Designing an antibody Fv against a HicB family antitoxin

The target is a type II toxin-antitoxin system HicB family antitoxin from Cytophagales: MKLTATIQKSEDGWFVGQIKELPAVIEQGKSVEELKKNLSEALEFYLETQRLLFDKTHQNQFFLKEEEFAFA

The starting Fv, with heavy and light chains each numbered sequentially: VH: EVQLVESGGGLVQPGGSLRLSCAASGFTISRYDMHWVRQAPGKGLEWVAYINPSTGRISYADSVKGRFTISADTSKNTAYLQMNSLRAEDTAVYYCARADKFLQFAMDYWGQGTLVTVSS VL: DIQMTQSPSSLSASVGDRVTITCRASQSINDYFAWYQQKPGKAPKLLIYSATSLASGVPSRFSGSRSGTDFTLTISSLQPEDFATYYCQQYNISTNKFTFGQGTKVEIK

Structure prediction before any mutation:
Amino acid sequence: MKLTATIQKSEDGWFVGQIKELPAVIEQGKSVEELKKNLSEALEFYLETQRLLFDKTHQNQFFLKEEEFAFA
Amino acid sequence: EVQLVESGGGLVQPGGSLRLSCAASGFTISRYDMHWVRQAPGKGLEWVAYINPSTGRISYADSVKGRFTISADTSKNTAYLQMNSLRAEDTAVYYCARADKFLQFAMDYWGQGTLVTVSS
Amino acid sequence: DIQMTQSPSSLSASVGDRVTITCRASQSINDYFAWYQQKPGKAPKLLIYSATSLASGVPSRFSGSRSGTDFTLTISSLQPEDFATYYCQQYNISTNKFTFGQGTKVEIK
Repeated sequence: MKLTATIQKSEDGWFVGQIKELPAVIEQGKSVEELKKNLSEALEFYLETQRLLFDKTHQNQFFLKEEEFAFA
Repeated sequence: EVQLVESGGGLVQPGGSLRLSCAASGFTISRYDMHWVRQAPGKGLEWVAYINPSTGRISYADSVKGRFTISADTSKNTAYLQMNSLRAEDTAVYYCARADKFLQFAMDYWGQGTLVTVSS
Repeated sequence: DIQMTQSPSSLSASVGDRVTITCRASQSINDYFAWYQQKPGKAPKLLIYSATSLASGVPSRFSGSRSGTDFTLTISSLQPEDFATYYCQQYNISTNKFTFGQGTKVEIK
């Protein structure tokens, strides 16, 4: 599975990128390479934050188990 | 609890200087853009500047460029606005706000503001 | 720079009215656009981000929409606590600058 980033360049030479599939994930960088690295880190942080929020809001629910779900 | 507390406002003569502080708690400023937004008495909101403390990216409104300097100290979780060559039109309440990239740079938390008065 | 022209500058309305406030950008922008509410003596509060998304804790009577360069904030049924001044705000990626509209004061009729 691949995600798609939109990339724009600002007048000050910086790049701004946003993940189409997850529009909340936006980053910036001095180069496209730095931007891609920052987007990857922001995506990981976003997913971690969402897992923590889910746990906080579902403390009183019973779950049979948790499994990692890989999507091809 | 997310809080932003501005300080350093006061009365200053034209041509003078002031340094504003925005102390943050309940979050780490390195993960956000930190903004200054001002509001002259009876007027609307005017964006002044922002800093991204982690990347060092900075932007200023044209009205303050060259006179104001925004900075951040992540070890103190505090953003600053150094205001030099102050003019009467800089008189305003100065708000600190954080902007969240996950909210597409919307400013989701604001401080209470600190008043800066530039008068003889 | 992109200019944001907010209209009307003020309006009078009654509790229960449907209220519409418009912000027009001087040129095409992306959806990096927000609406804020400000009550006298208080800091602004975020209502809408990304032009249409409701911020956490904001009542569902508030909504945002976009048609081209026209952005609209709608309050479907005005409540007593909604009498305030409303500001639009945009971020221009090209210039790396933020701009607020001049505000719309909503007053009780």

Every structure here is modelled, and every verdict on binding is a prediction drawn from it, not a measurement.

1. What does heavy Phe105Leu, in CDR-H3, do to the starting design? It is predicted to be tolerated. Leucine rests against target Ile26 as phenylalanine does, so a ring seems optional here, although some nearby contacts shift. The starting design remains the parent, the best so far, on which the next design is built.

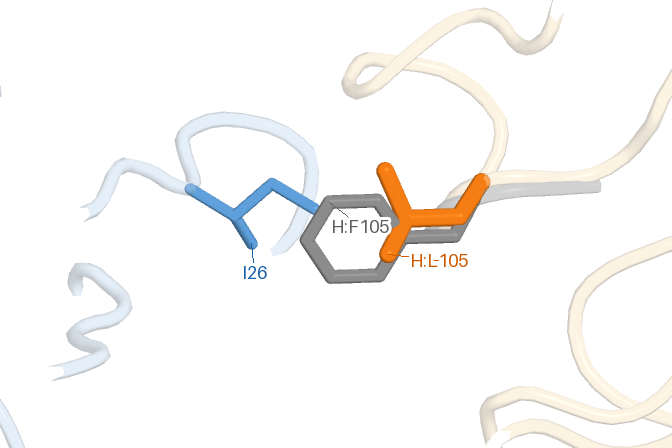
Heavy Phe105Leu beside target Ile26, with the old side chain gray, the new one orange and the target blue. In every panel, a dashed line is a polar contact in that particular model; some don't hold up in repeat predictions, and the text doesn't count them.

2. How do heavy Tyr50His and Arg57Tyr fare together in CDR-H2? This design ranks lower and is set aside. In the parent, heavy Tyr50 only grazes target Gln28, while heavy Arg57 forms a salt bridge with target Asp12, hydrogen-bonds to Ser10 and Gln28, and lies against Trp14. Losing that network is a plausible cause, but the new complex cannot be modelled reliably and neither replacement is tested alone.

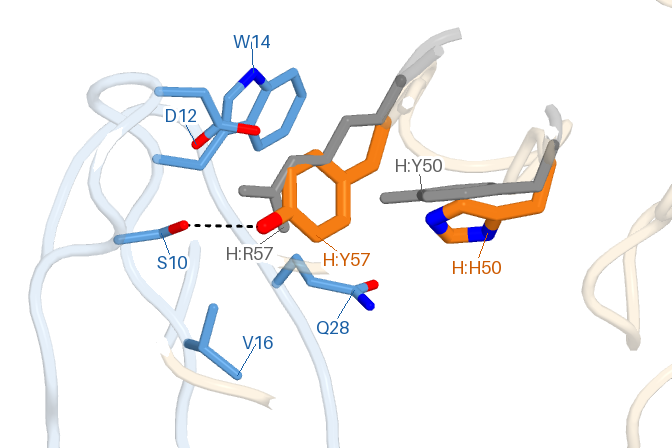
Heavy Tyr50His and Arg57Tyr with target Ser10, Asp12, Trp14 and Gln28.

3. What about heavy Gln104Phe, in CDR-H3? It is predicted to bind better and becomes the parent. Glutamine hydrogen-bonds to the backbone of target Pro23 and touches Ile26; phenylalanine gives up the bond and covers target Pro23, Ala24 and Ile26. Burying this nonpolar patch apparently outweighs the losses, which include the hydrogen bond from light Tyr32 to target Gln18.

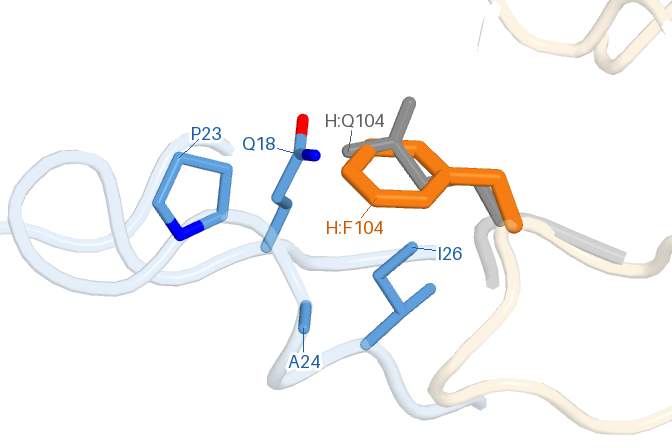
Heavy Gln104Phe with target Gln18, Pro23, Ala24 and Ile26.

4. What if the same loop takes heavy Phe104Asp and Phe105Asn? Predicted binding is far worse, and both phenylalanines stay. No dependable placement emerges for this design, but the likely trouble is that small polar side chains, one charged, are poor partners for target Pro23, Ala24 and Ile26, which the rings cover in the parent.

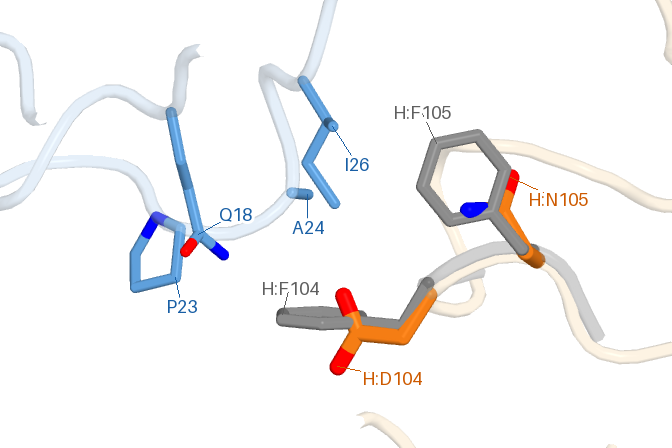
Heavy Phe104Asp and Phe105Asn near target Pro23, Ala24 and Ile26.

5. Does light Ser94Asn, in CDR-L3, make a difference? It ranks about level with the parent and is not kept. Both residues make a backbone-to-backbone hydrogen bond and a further hydrogen bond with target Glu11. Asparagine adds some packing there, to no evident benefit.

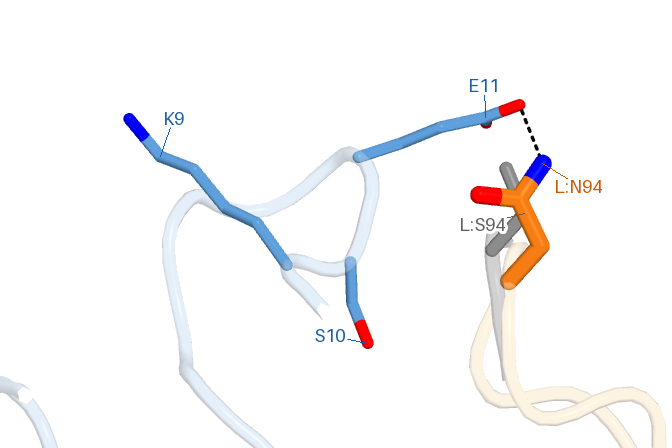
Light Ser94Asn beside target Lys9, Ser10 and Glu11.

6. How does light Phe33Leu, in CDR-L1, compare? The replacement is predicted to be tolerated, leaving the parent as it is. Neither side chain keeps in contact with the target, which fits the lack of effect.

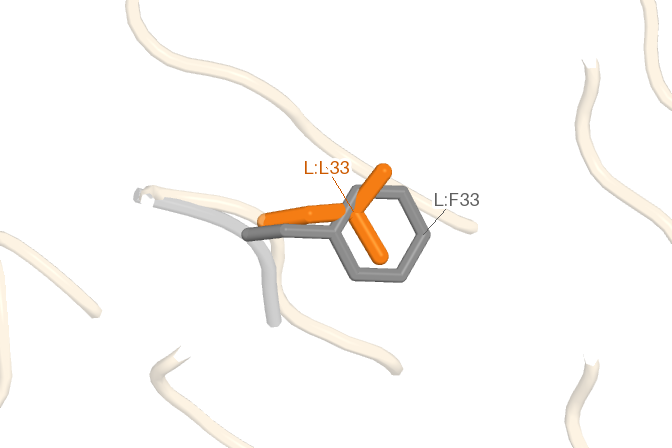
Light Phe33Leu, with no target residue near enough to draw.

7. What comes of pairing heavy Arg31Tyr in CDR-H1 with heavy Thr55Trp in CDR-H2? The pair is expected neither to help nor to hurt, so the parent stands. Where threonine meets only target Trp14, tryptophan also reaches target Gln28 and Asn38 and hydrogen-bonds to Glu27. Tyrosine, however, loses the arginine's contact with target Phe45. A gain and a loss may cancel, or both may matter little.

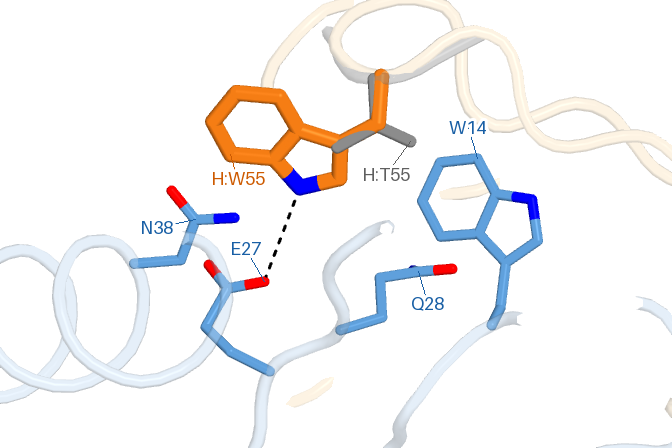
Heavy Thr55Trp with target Trp14, Glu27, Gln28 and Asn38.

8. What should we expect from heavy Asp108Leu, in CDR-H3? It is predicted to be advantageous and is carried forward. Neither residue holds a target contact, so any effect is presumably indirect, perhaps through the loop's shape. Elsewhere, heavy Lys101 shifts its packing from target Glu27 to Phe45 while keeping its salt bridge to Glu27. Heavy Phe102 regains contact with target Ala24, and light Tyr32 recovers its hydrogen bond to target Gln18.

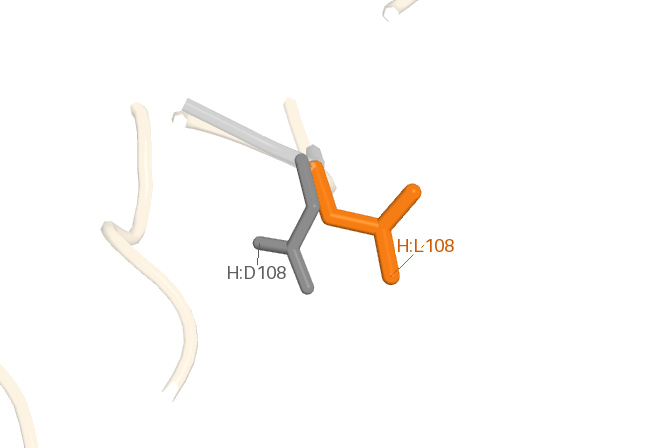
Heavy Asp108Leu, with no target residue within drawing range.

9. Does the choice of positive side chain matter in heavy Lys101Arg? The ranking hardly moves, and lysine stays. At this CDR-H3 position both residues pair with target Glu27 and lean on Phe45, suggesting that either long, positively charged side chain serves.

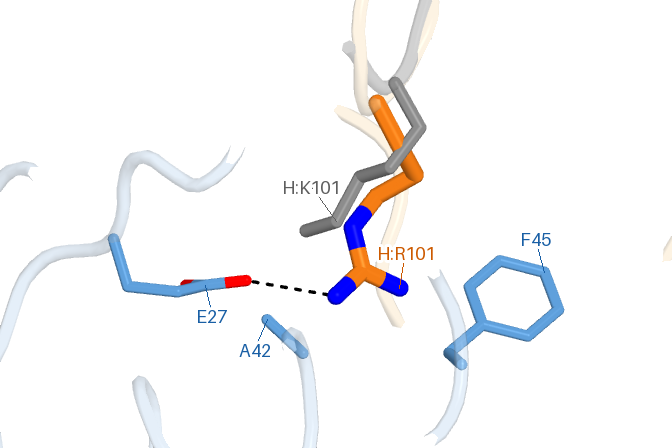
Heavy Lys101Arg with target Glu27, Ala42 and Phe45.

10. Back in CDR-H2, what does heavy Tyr50Thr do? It is predicted to be tolerated, without displacing the parent. The tyrosine's faint touch on target Gln28 disappears, and heavy Asn52 settles against that residue instead.

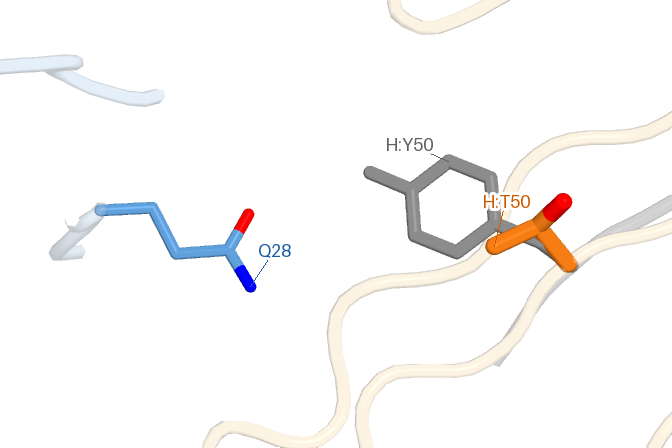
Heavy Tyr50Thr near target Gln28.

11. And heavy Tyr50Leu, at the same position? This design ranks far lower and is dropped. It yields no trustworthy model of the complex, and losing a glancing contact with target Gln28 cannot explain the result, since threonine loses it too. Tyrosine and threonine share a hydroxyl group and both suit β-strands, so local polarity or structure may matter, though that is conjecture.

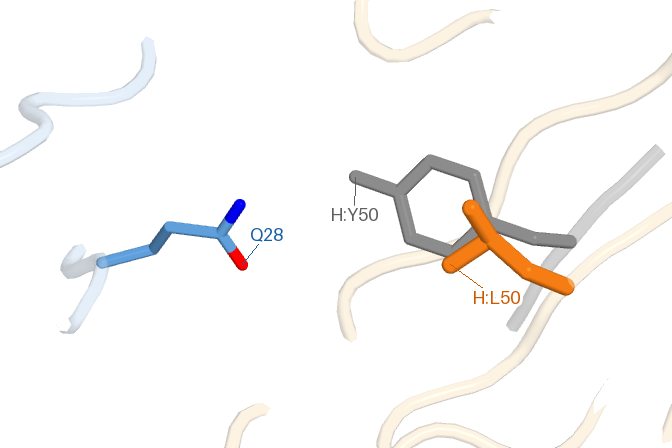
Heavy Tyr50Leu near target Gln28.

12. How does heavy Phe102Leu in CDR-H3 combine with light Tyr32Trp in CDR-L1? Together they are expected to hurt, and neither is kept. Leucine retains target Ala24 and Tyr46 but loses Phe45, which also slips away from heavy Lys101. Tryptophan spreads over target Val16, Gln18 and Ile26 but lacks the tyrosine's hydrogen bond to Gln18. Either replacement could be responsible.

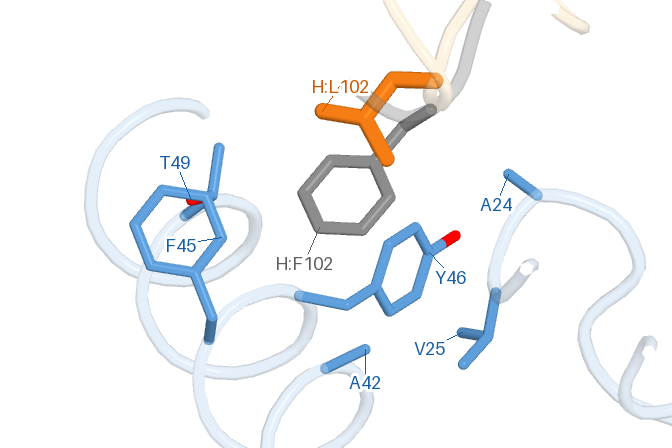
Heavy Phe102Leu with target Ala24, Val25, Phe45 and Tyr46.

13. What happens when heavy Lys101Arg comes with heavy Phe105Glu? The design is predicted to bind worse, so the parent holds. Arginine keeps the salt bridge to target Glu27 but not the contact with Phe45, glutamate leaves target Ile26, and light Tyr32 loses its bond to target Gln18. Since the arginine alone is neutral, suspicion falls on glutamate, whose charge is a poor match for an isoleucine.

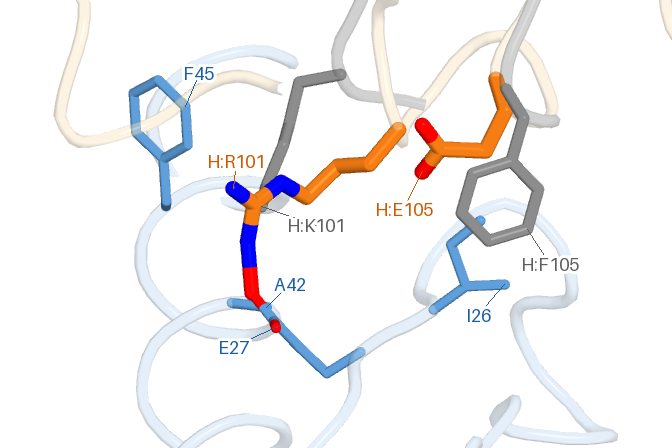
Heavy Lys101Arg and Phe105Glu with target Ile26, Glu27 and Phe45.

14. Where do heavy Ala99Glu and Asp100Glu, early in CDR-H3, leave the design? It ranks higher and becomes the parent. Neither position has a lasting target contact before or after, so the contacts do not explain the gain. Loop conformation or charge might contribute, and the credit belongs to the pair.

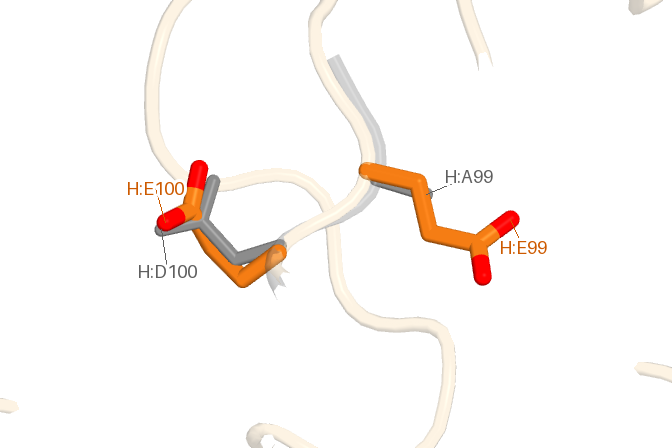
Heavy Ala99Glu and Asp100Glu, with no target residue close enough to show.

15. What follows from heavy Tyr50Phe together with light Ser94Gly? The combination is predicted to be damaging and is discarded. Phenylalanine lacks the tyrosine's hydroxyl and its slight contact with target Gln28. Glycine keeps the backbone hydrogen bond to target Glu11, the serine's only steady contact in this parent, while light Tyr32 comes away from target Ile26. The missing hydroxyl at heavy position 50 or a more flexible CDR-L3 could be the cause; this design cannot separate them.

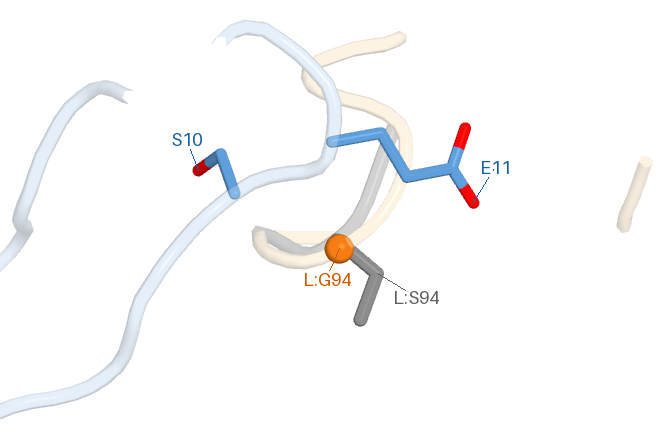
Light Ser94Gly beside target Ser10 and Glu11.

16. What is the effect of heavy Ala106Ser, in CDR-H3? Predicted binding is about the same, and alanine stays. Neither residue engages the target steadily, and the added hydroxyl appears to be accommodated.

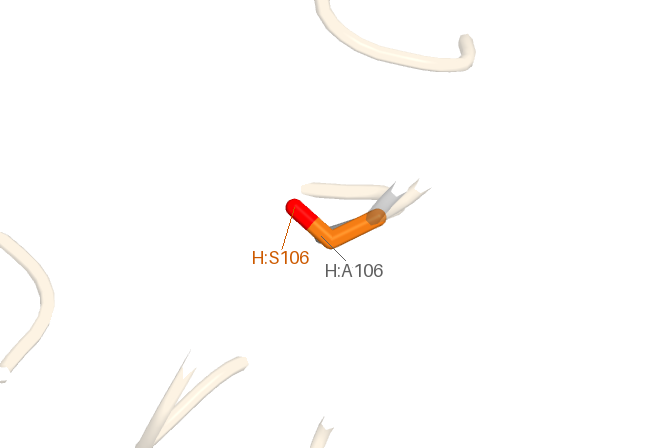
Heavy Ala106Ser, with no target residue near enough to appear.

The best design carries heavy Ala99Glu, Asp100Glu, Gln104Phe and Asp108Leu. It ranks far higher than the start, and its interface is modelled with moderate confidence. Its sequence is: VH: EVQLVESGGGLVQPGGSLRLSCAASGFTISRYDMHWVRQAPGKGLEWVAYINPSTGRISYADSVKGRFTISADTSKNTAYLQMNSLRAEDTAVYYCAREEKFLFFAMLYWGQGTLVTVSS VL: DIQMTQSPSSLSASVGDRVTITCRASQSINDYFAWYQQKPGKAPKLLIYSATSLASGVPSRFSGSRSGTDFTLTISSLQPEDFATYYCQQYNISTNKFTFGQGTKVEIK

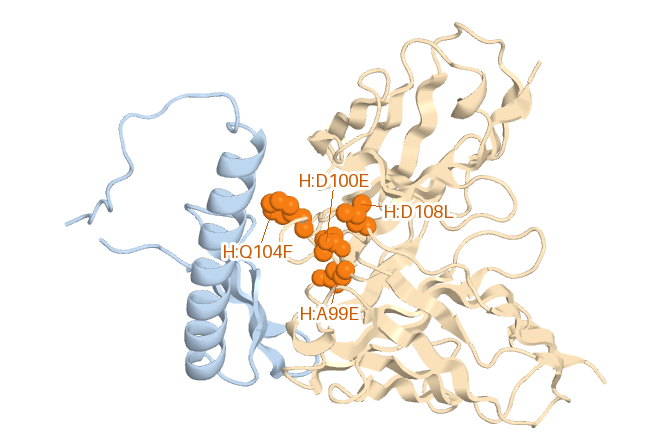
The final complex, with the target pale blue, the binder pale orange and side chains that differ from the start as orange spheres.

What, then, does this target want from a binder? The predictions favor nonpolar cover from CDR-H3: phenylalanine at heavy 104 over target Pro23, Ala24 and Ile26, and phenylalanine or leucine at heavy 105 against Ile26. Beside them, heavy Phe102 spans target Ala24, Phe45 and Tyr46, and lysine or arginine at heavy 101 pairs with target Glu27. Away from direct contact, they favor leucine at heavy 108 and the glutamate pair at heavy 99 and 100.

The favored designs also keep polar partners around that core: heavy Arg57 for target Ser10 and Asp12, light Tyr32 for target Gln18, and the backbone of light 93 and 94 for target Ser10 and Glu11, with serine or asparagine at 94. The predictions argue most strongly against leucine at heavy 50 and against making heavy 104 and 105 small and polar together. On the weaker evidence of other paired replacements, they also discourage glutamate at heavy 105, glycine at light 94, and giving up heavy Arg57, heavy Phe102 or light Tyr32.